Client: My target is a bacterial CoA-binding domain-containing protein: MTLSKTGETALETVVVLGASPKPERYSYKAVKLLAEYGHRVLPVNPYHRDVAGISCVADVAQLKEKVDTVSLYVRPELLVKDLAQLVELAPRRVIFNPGTESDEMAEVFSAAGIATEEACTLVLLRTGQF

The starting binder is a nanobody: EVQLVESGGGLVQAGGSLRLSCAASGFTARSYAEGWYRQAPGKQRVVVASIFSNGRLNYANSVKGRFTISRDNAKNTVYLQMNSLKPEDTAVYYCARYDAIPDFLYESWGQGTQVTVSS

This is the structural model for those sequences.
């Protein structure tokens, strides 16, 4: 996969699960940077209306469009409640950001044909590897 | 605090080669990722090559086949081998290091090293 912020980039629809309205958080920065790169960003958080100027979706189940990537910012014990919905959503890949890794859940996604990756979304974007 | 020091830049004729080095000191934990970036006068800094801790590599299209990023973990040093240099490769080259932990991304930059490619 070749990516560059100045070259032709395959634009994606990206869910940011566990998006935070706090500017210091990874998930806030991820929403902002993904949007700056031109991706369609769907921040998901049941407790907040907006993140980085983008309207939040309260629940993954409310998404009605094809999603390319789900970027995880929730701990594994909290992810378990959304796992079935994420499998149903059938993204092409799921990114486990630092602190969200789970071999058990990665196996569930892989068994469903969903690629998984342990990576910091911000670093993937800044290094041209998203 | 991590300090990054680039070296190996200079003036070279088109078609020539240079090898840039980026030595890290001050923090010995293995990095999450490193990259080489360049900035031409009046332009934004752009990624040239990157290497992740798992060995995954990426190159900008303009340098594929000519540049090679590599890492020597024993020396905490990242290299950029630049072959078949062209005048458009003229820029200040920077290395960057990313250390990611839950909720925090630490980004460290070197001072830059000038590469000038004459025709």

What is the site like?

Consultant: It centres on a target helix carrying Val123, Arg126 and Thr127, with loops alongside. The binder's Tyr32, Phe52, Tyr98 and Leu105 gather around that helix, and CDR2 also reaches target Gly128 and Gln129. Numbering is sequential along each chain, with no antibody scheme. All structures, and all judgments of whether binding rises, falls or holds, are computed rather than measured.

Client: Taking the start as the template, is N58Y+D103E predicted to bind more strongly?

Consultant: Yes, it appears to bind far more strongly, and becomes the template. In CDR2, Asn58 hydrogen-bonds to the target's Gly128 backbone and touches Gln129, whereas Tyr58 lies against both and hydrogen-bonds to target Glu8. In CDR3, Glu103 gives up Asp103's salt bridge to target Arg25, and binder Ile101 loses its backbone hydrogen bond to target Tyr26. Tyrosine's reach may help, but this trial cannot separate the mutations.

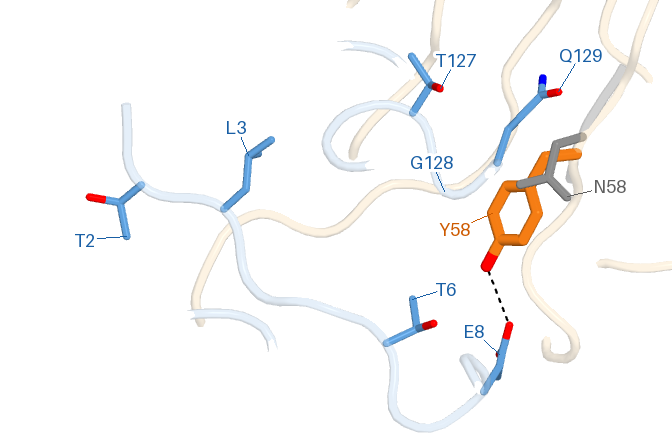
N58Y is shown with the old side chain in gray, the new in orange and target residues, including Glu8, Gly128 and Gln129, in blue. In every panel, a dashed line is a polar contact in that particular model; the discussion ignores those that don't recur across predictions.

Client: Would A33V hurt predicted binding?

Consultant: Yes, it's predicted to hurt badly. Ala33 in CDR1 only grazes target Val123 and Thr127, and the valine variant cannot be placed reliably. There may be no room for a branched side chain.

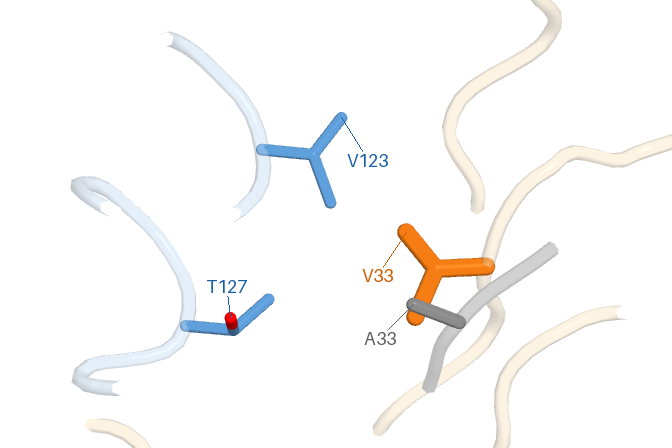
A33V is shown beside target Val123 and Thr127.

Client: What does E107Y do in the model?

Consultant: It greatly weakens predicted binding. Glu107 in CDR3 forms a salt bridge with target Arg126, and with tyrosine no dependable complex emerges. A neutral ring probably cannot replace that charge pairing.

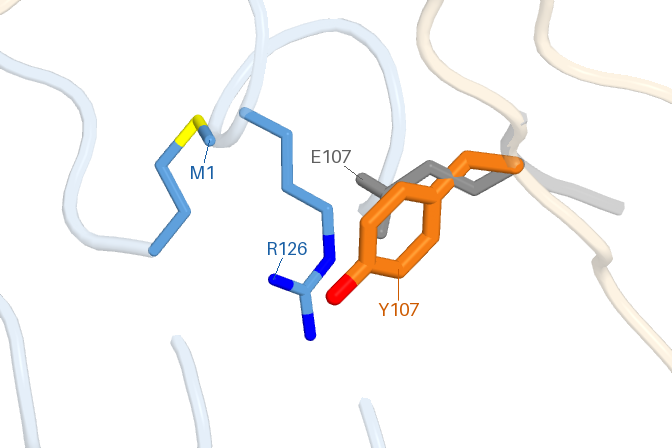
E107Y is shown with target Met1 and Arg126.

Client: Is Y98M expected to be tolerated without loss of affinity?

Consultant: No, much of the predicted affinity is lost. Tyr98 in CDR3 rests against target Val123, Arg126 and Thr127, while the methionine variant has no convincing placement. A flexible chain may cover this helix less well than a flat ring.

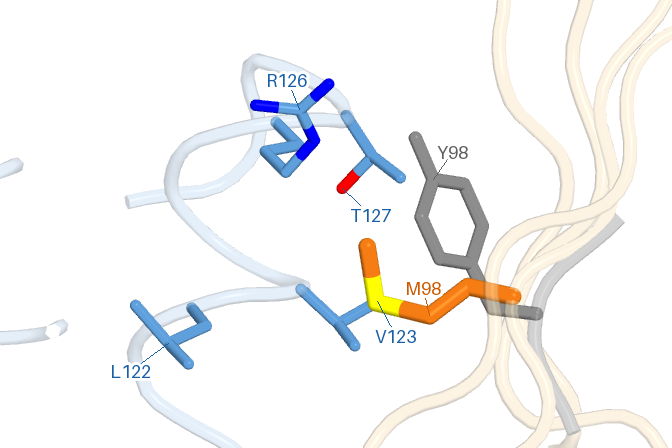
Y98M is overlaid on the template's pose near target Val123, Arg126 and Thr127.

Client: Describe the predicted consequence of S50I+Y98S.

Consultant: Decline, and a steep one. Ser50 in CDR2 hydrogen-bonds to the target's Thr127 backbone and to Gln129. Isoleucine's side chain cannot do that, and serine at 98 removes the ring. The variant's placement is uncertain, and either mutation could be responsible.

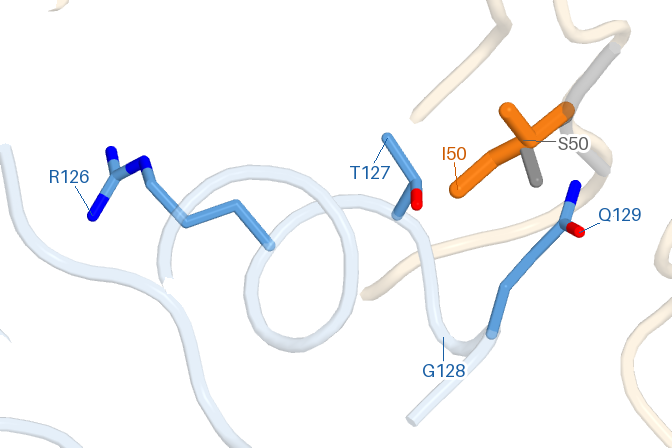
S50I is overlaid on the template's pose near target Thr127 and Gln129.

Client: Is S50T predicted to bind more strongly?

Consultant: No, it appears to bind far more weakly, with no trustworthy arrangement on the target. Threonine keeps the hydroxyl that Ser50 offers target Thr127 and Gln129, so I infer that its extra methyl crowds a tight spot.

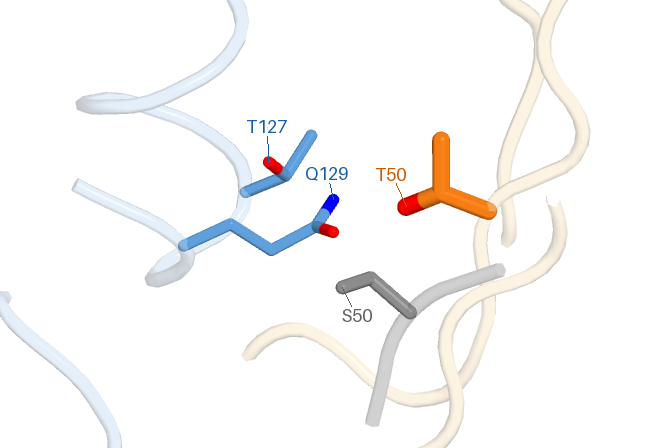
S50T is shown beside target Thr127 and Gln129.

Client: Would S50N+Y58K hurt how the binder is expected to stick?

Consultant: Yes, it's predicted to hurt a great deal. Asparagine lengthens the side chain beside target Thr127, and lysine removes the ring lying on target Gly128 and Gln129. The modelled complex is too uncertain to show new contacts, and neither mutation can be singled out.

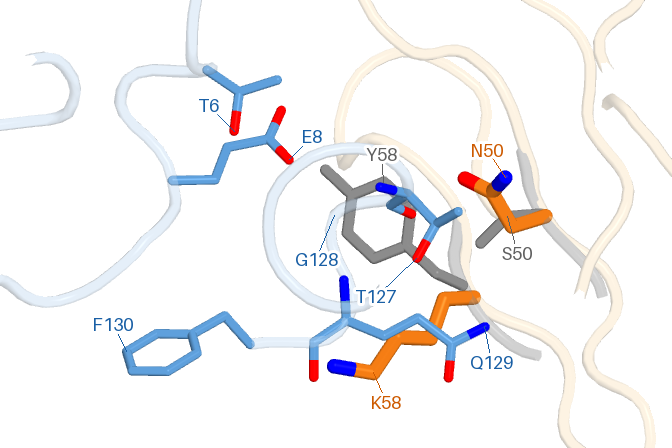
S50N+Y58K is overlaid on the template's pose near target Glu8, Thr127, Gly128 and Gln129.

Client: What does Y98L+E103D do?

Consultant: It weakens predicted binding. Leu98 keeps tyrosine's contact with target Val123 and Arg126 but loses Thr127, and Asp103 only brushes target Arg25 and Tyr26. Binder Tyr32 also loses its hold on target Cys120 and Val123, and new packing elsewhere apparently fails to compensate.

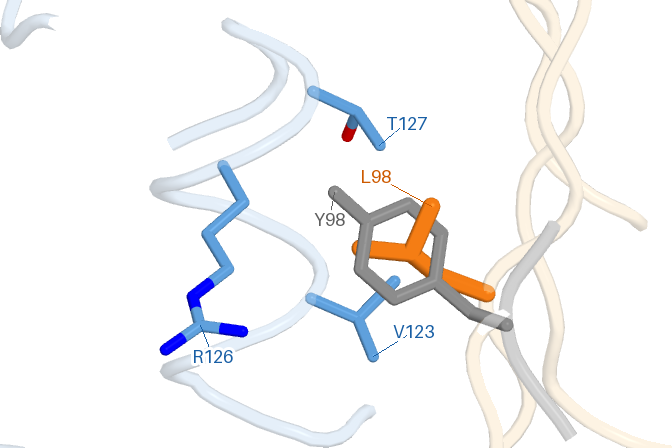
Y98L is shown with target Val123, Arg126 and Thr127.

Client: Is Y98W tolerated without loss of predicted affinity?

Consultant: No, the computed loss is large. Trp98 meets target Val123, Arg126 and Thr127 as tyrosine does, so the contacts don't explain it. An aromatic side chain alone seems insufficient.

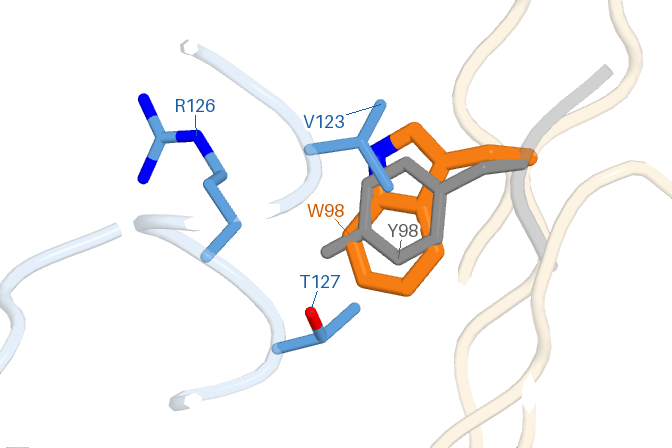
Y98W is shown with target Val123, Arg126 and Thr127.

Client: What is predicted for Y58L?

Consultant: Decline, a severe one, with no reliable placement. Leucine is hydrophobic but lacks both the hydroxyl that reaches target Glu8 and the flat face against target Gly128 and Gln129. Either could matter.

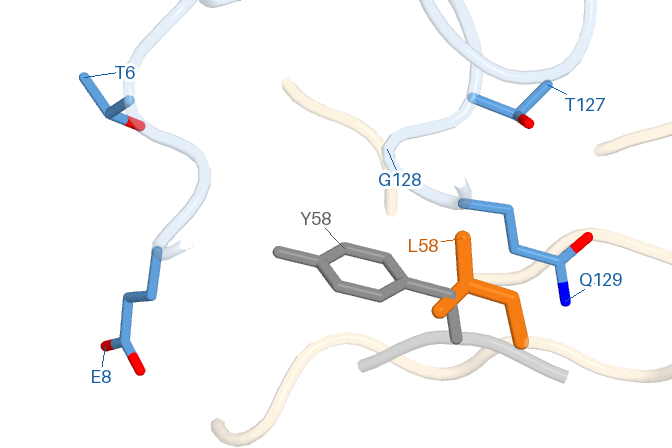
Y58L is shown near target Glu8, Gly128 and Gln129.

Client: Is L57S+Y58R predicted to bind more strongly?

Consultant: No, it appears much weaker. Binder position 57 skims target Gln129 with either side chain. Arg58 hydrogen-bonds to the target's Gly128 backbone and touches Gln129, like the starting asparagine. Despite its charge, it does not take over tyrosine's link to target Glu8, which may contribute to the loss.

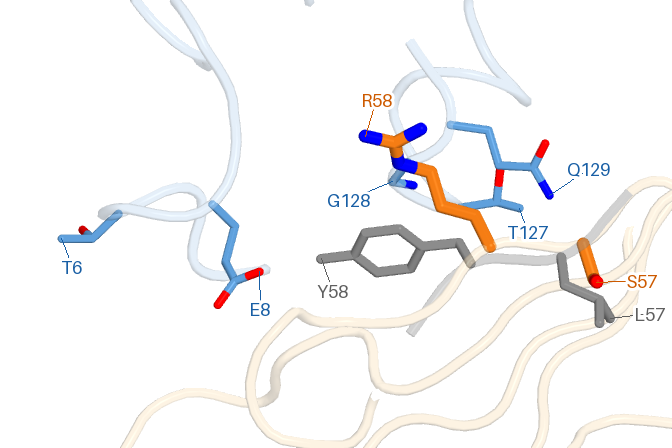
L57S+Y58R is shown near target Glu8, Gly128 and Gln129.

Client: Would I101T hurt predicted binding?

Consultant: No, it's expected to help, actually, and it joins the template. Ile101 in CDR3 has no lasting contact, whereas Thr101 makes a backbone hydrogen bond to target Tyr26. Binder Arg30 also gains salt bridges to target Glu101 and Glu118, though binder Tyr32 loses its hydrogen bond to target Cys120. Since Thr101 bonds through its backbone, the smaller, polar side chain may act by letting the loop settle differently.

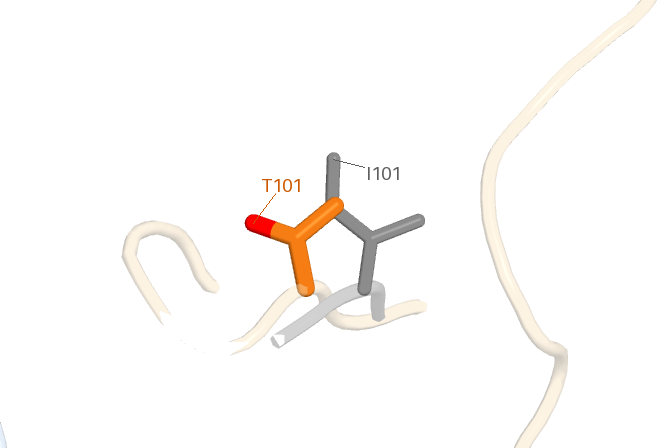
I101T is shown with no target residue close enough to draw.

Client: What does Y58T do?

Consultant: It sharply weakens modelled binding. Thr58 retains contact with target Gln129 but loses Glu8 and Gly128, probably because it is too short. In the binder's framework, Tyr37 loses its hydrogen bond to target Arg126, and Arg45 lets go of target Leu3 and Ser4.

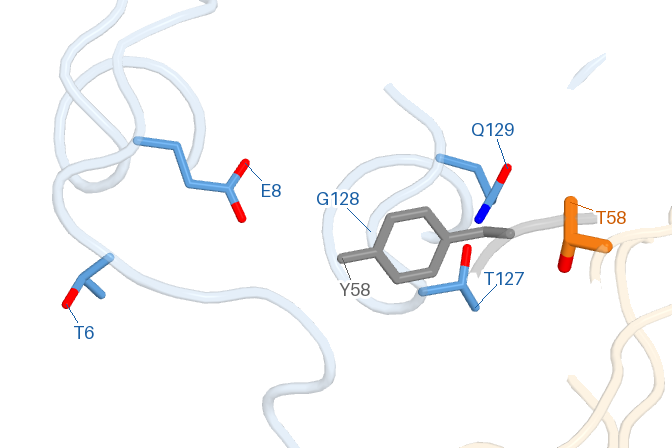
Y58T is shown near target Glu8, Gly128 and Gln129.

Client: Is R30N expected to be tolerated without loss of affinity?

Consultant: Yes, predicted affinity is about unchanged, and the template keeps arginine. Asn30 in CDR1 gives up the salt bridges to target Glu101 and Glu118. Other contacts shift and may compensate, including a restored hydrogen bond from binder Tyr32 to the target's Cys120 backbone.

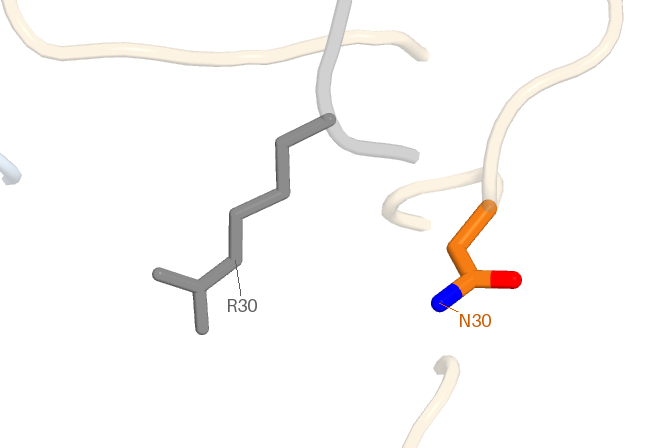
R30N is shown with the template overlaid on the new pose and no target residue near enough to draw.

Client: Give me a verdict on the predicted effect of T101W.

Consultant: Decline, by a wide margin. Trp101 merely brushes target Tyr26, without threonine's backbone hydrogen bond, and binder Arg30 loses its salt bridges. Taken with isoleucine, this suggests that hydrophobic bulk suits this loop position poorly.

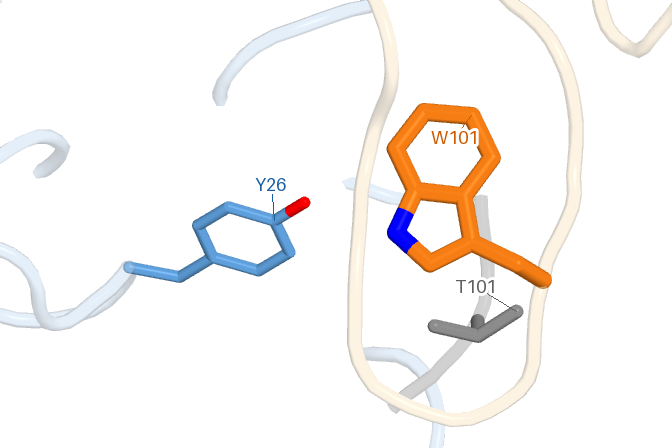
T101W is shown beside target Tyr26.

Client: Is F52L predicted to bind more strongly?

Consultant: Yes, it appears to, and it becomes the template. Phe52 in CDR2 touches target Ala119, Val123, Leu124 and Gln129, while Leu52 keeps only Leu124 and Gln129. A smaller hydrophobic side chain may fit more comfortably beside the helix, though the contacts alone don't explain the gain.

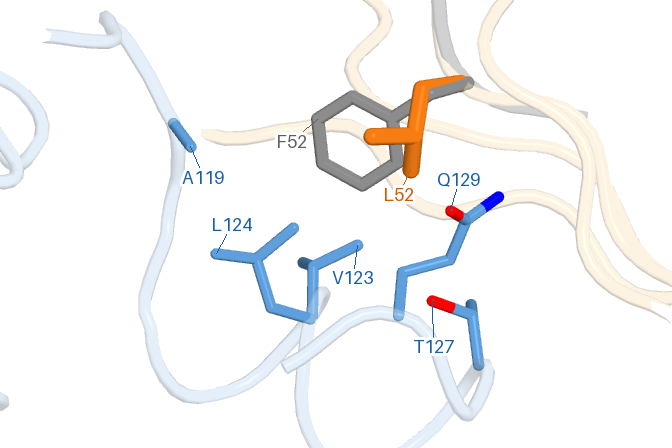
F52L is shown with target Ala119, Val123, Leu124 and Gln129.

Client: Would R30V hurt modelled binding?

Consultant: Yes, it's predicted to hurt. Val30 loses the salt bridges to target Glu101 and Glu118, but so does asparagine, without penalty, in the previous template. The difference may lie in other losses here: binder Tyr32 leaves target Pro98, and binder Leu52 leaves target Leu124.

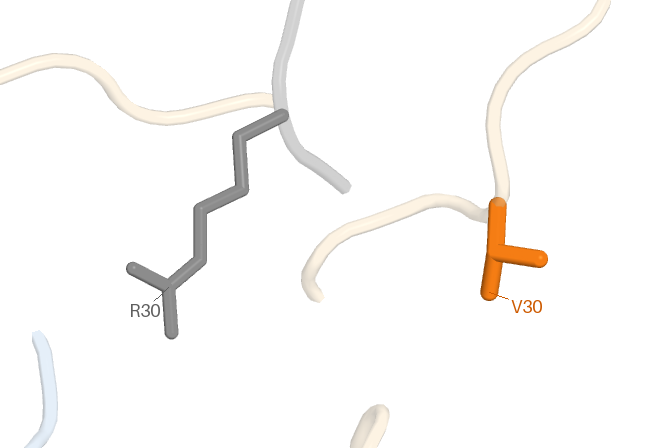
R30V is shown with the template overlaid on the new pose and no target residue near enough to draw.

Client: What does Y98L do on its own?

Consultant: It weakens predicted binding. Leu98 still meets target Val123, Arg126 and Thr127, but binder Leu105 loses target Val123 and binder Arg30 loses its salt bridges. Tyrosine's particular shape may help seat the rest of the interface.

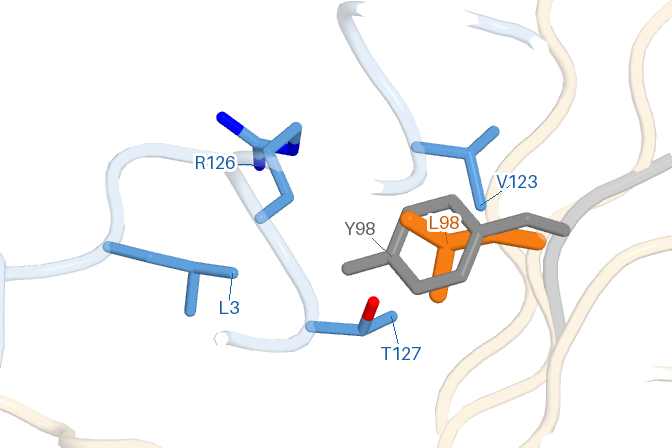
Y98L is shown with target Leu3, Val123, Arg126 and Thr127.

Client: Which design ranks highest overall?

Consultant: The one carrying F52L+N58Y+I101T+D103E, predicted to bind far better than the start: EVQLVESGGGLVQAGGSLRLSCAASGFTARSYAEGWYRQAPGKQRVVVASILSNGRLYYANSVKGRFTISRDNAKNTVYLQMNSLKPEDTAVYYCARYDATPEFLYESWGQGTQVTVSS

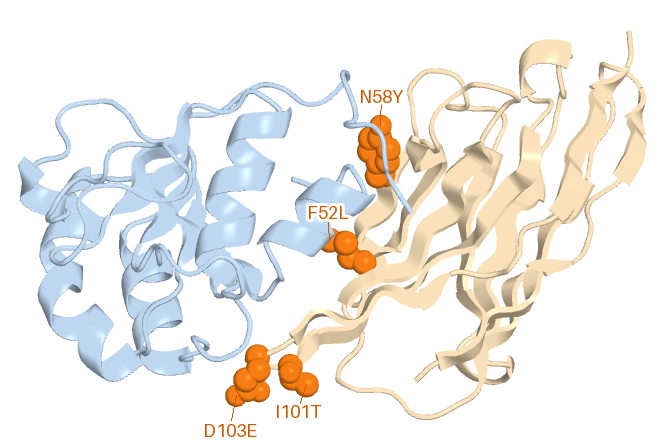
The whole complex is shown with the target in pale blue, the binder in pale orange and side chains that differ from the start as orange spheres.

Client: So what does this target want from a binder?

Consultant: The predictions favor tyrosine at binder position 98, lying across the target helix, and at 58, covering target Gly128 and Gln129 while reaching Glu8. Near target Thr127 they favor the binder's small Ala33 and Ser50, and opposite target Arg126 its acidic Glu107. Leucine is preferred to phenylalanine at 52, and threonine to bulkier residues at 101. Position 30 accepts arginine or asparagine, while Glu103's own contribution is unresolved. Binder Tyr32, Arg56 and Leu105 also support the modelled interface, though no trial varies them.

The predictions argue against replacing either tyrosine at 58 or 98, enlarging 33 or 50, trading the charge at 107 for a ring, or placing valine at 30 or a large hydrophobic side chain at 101.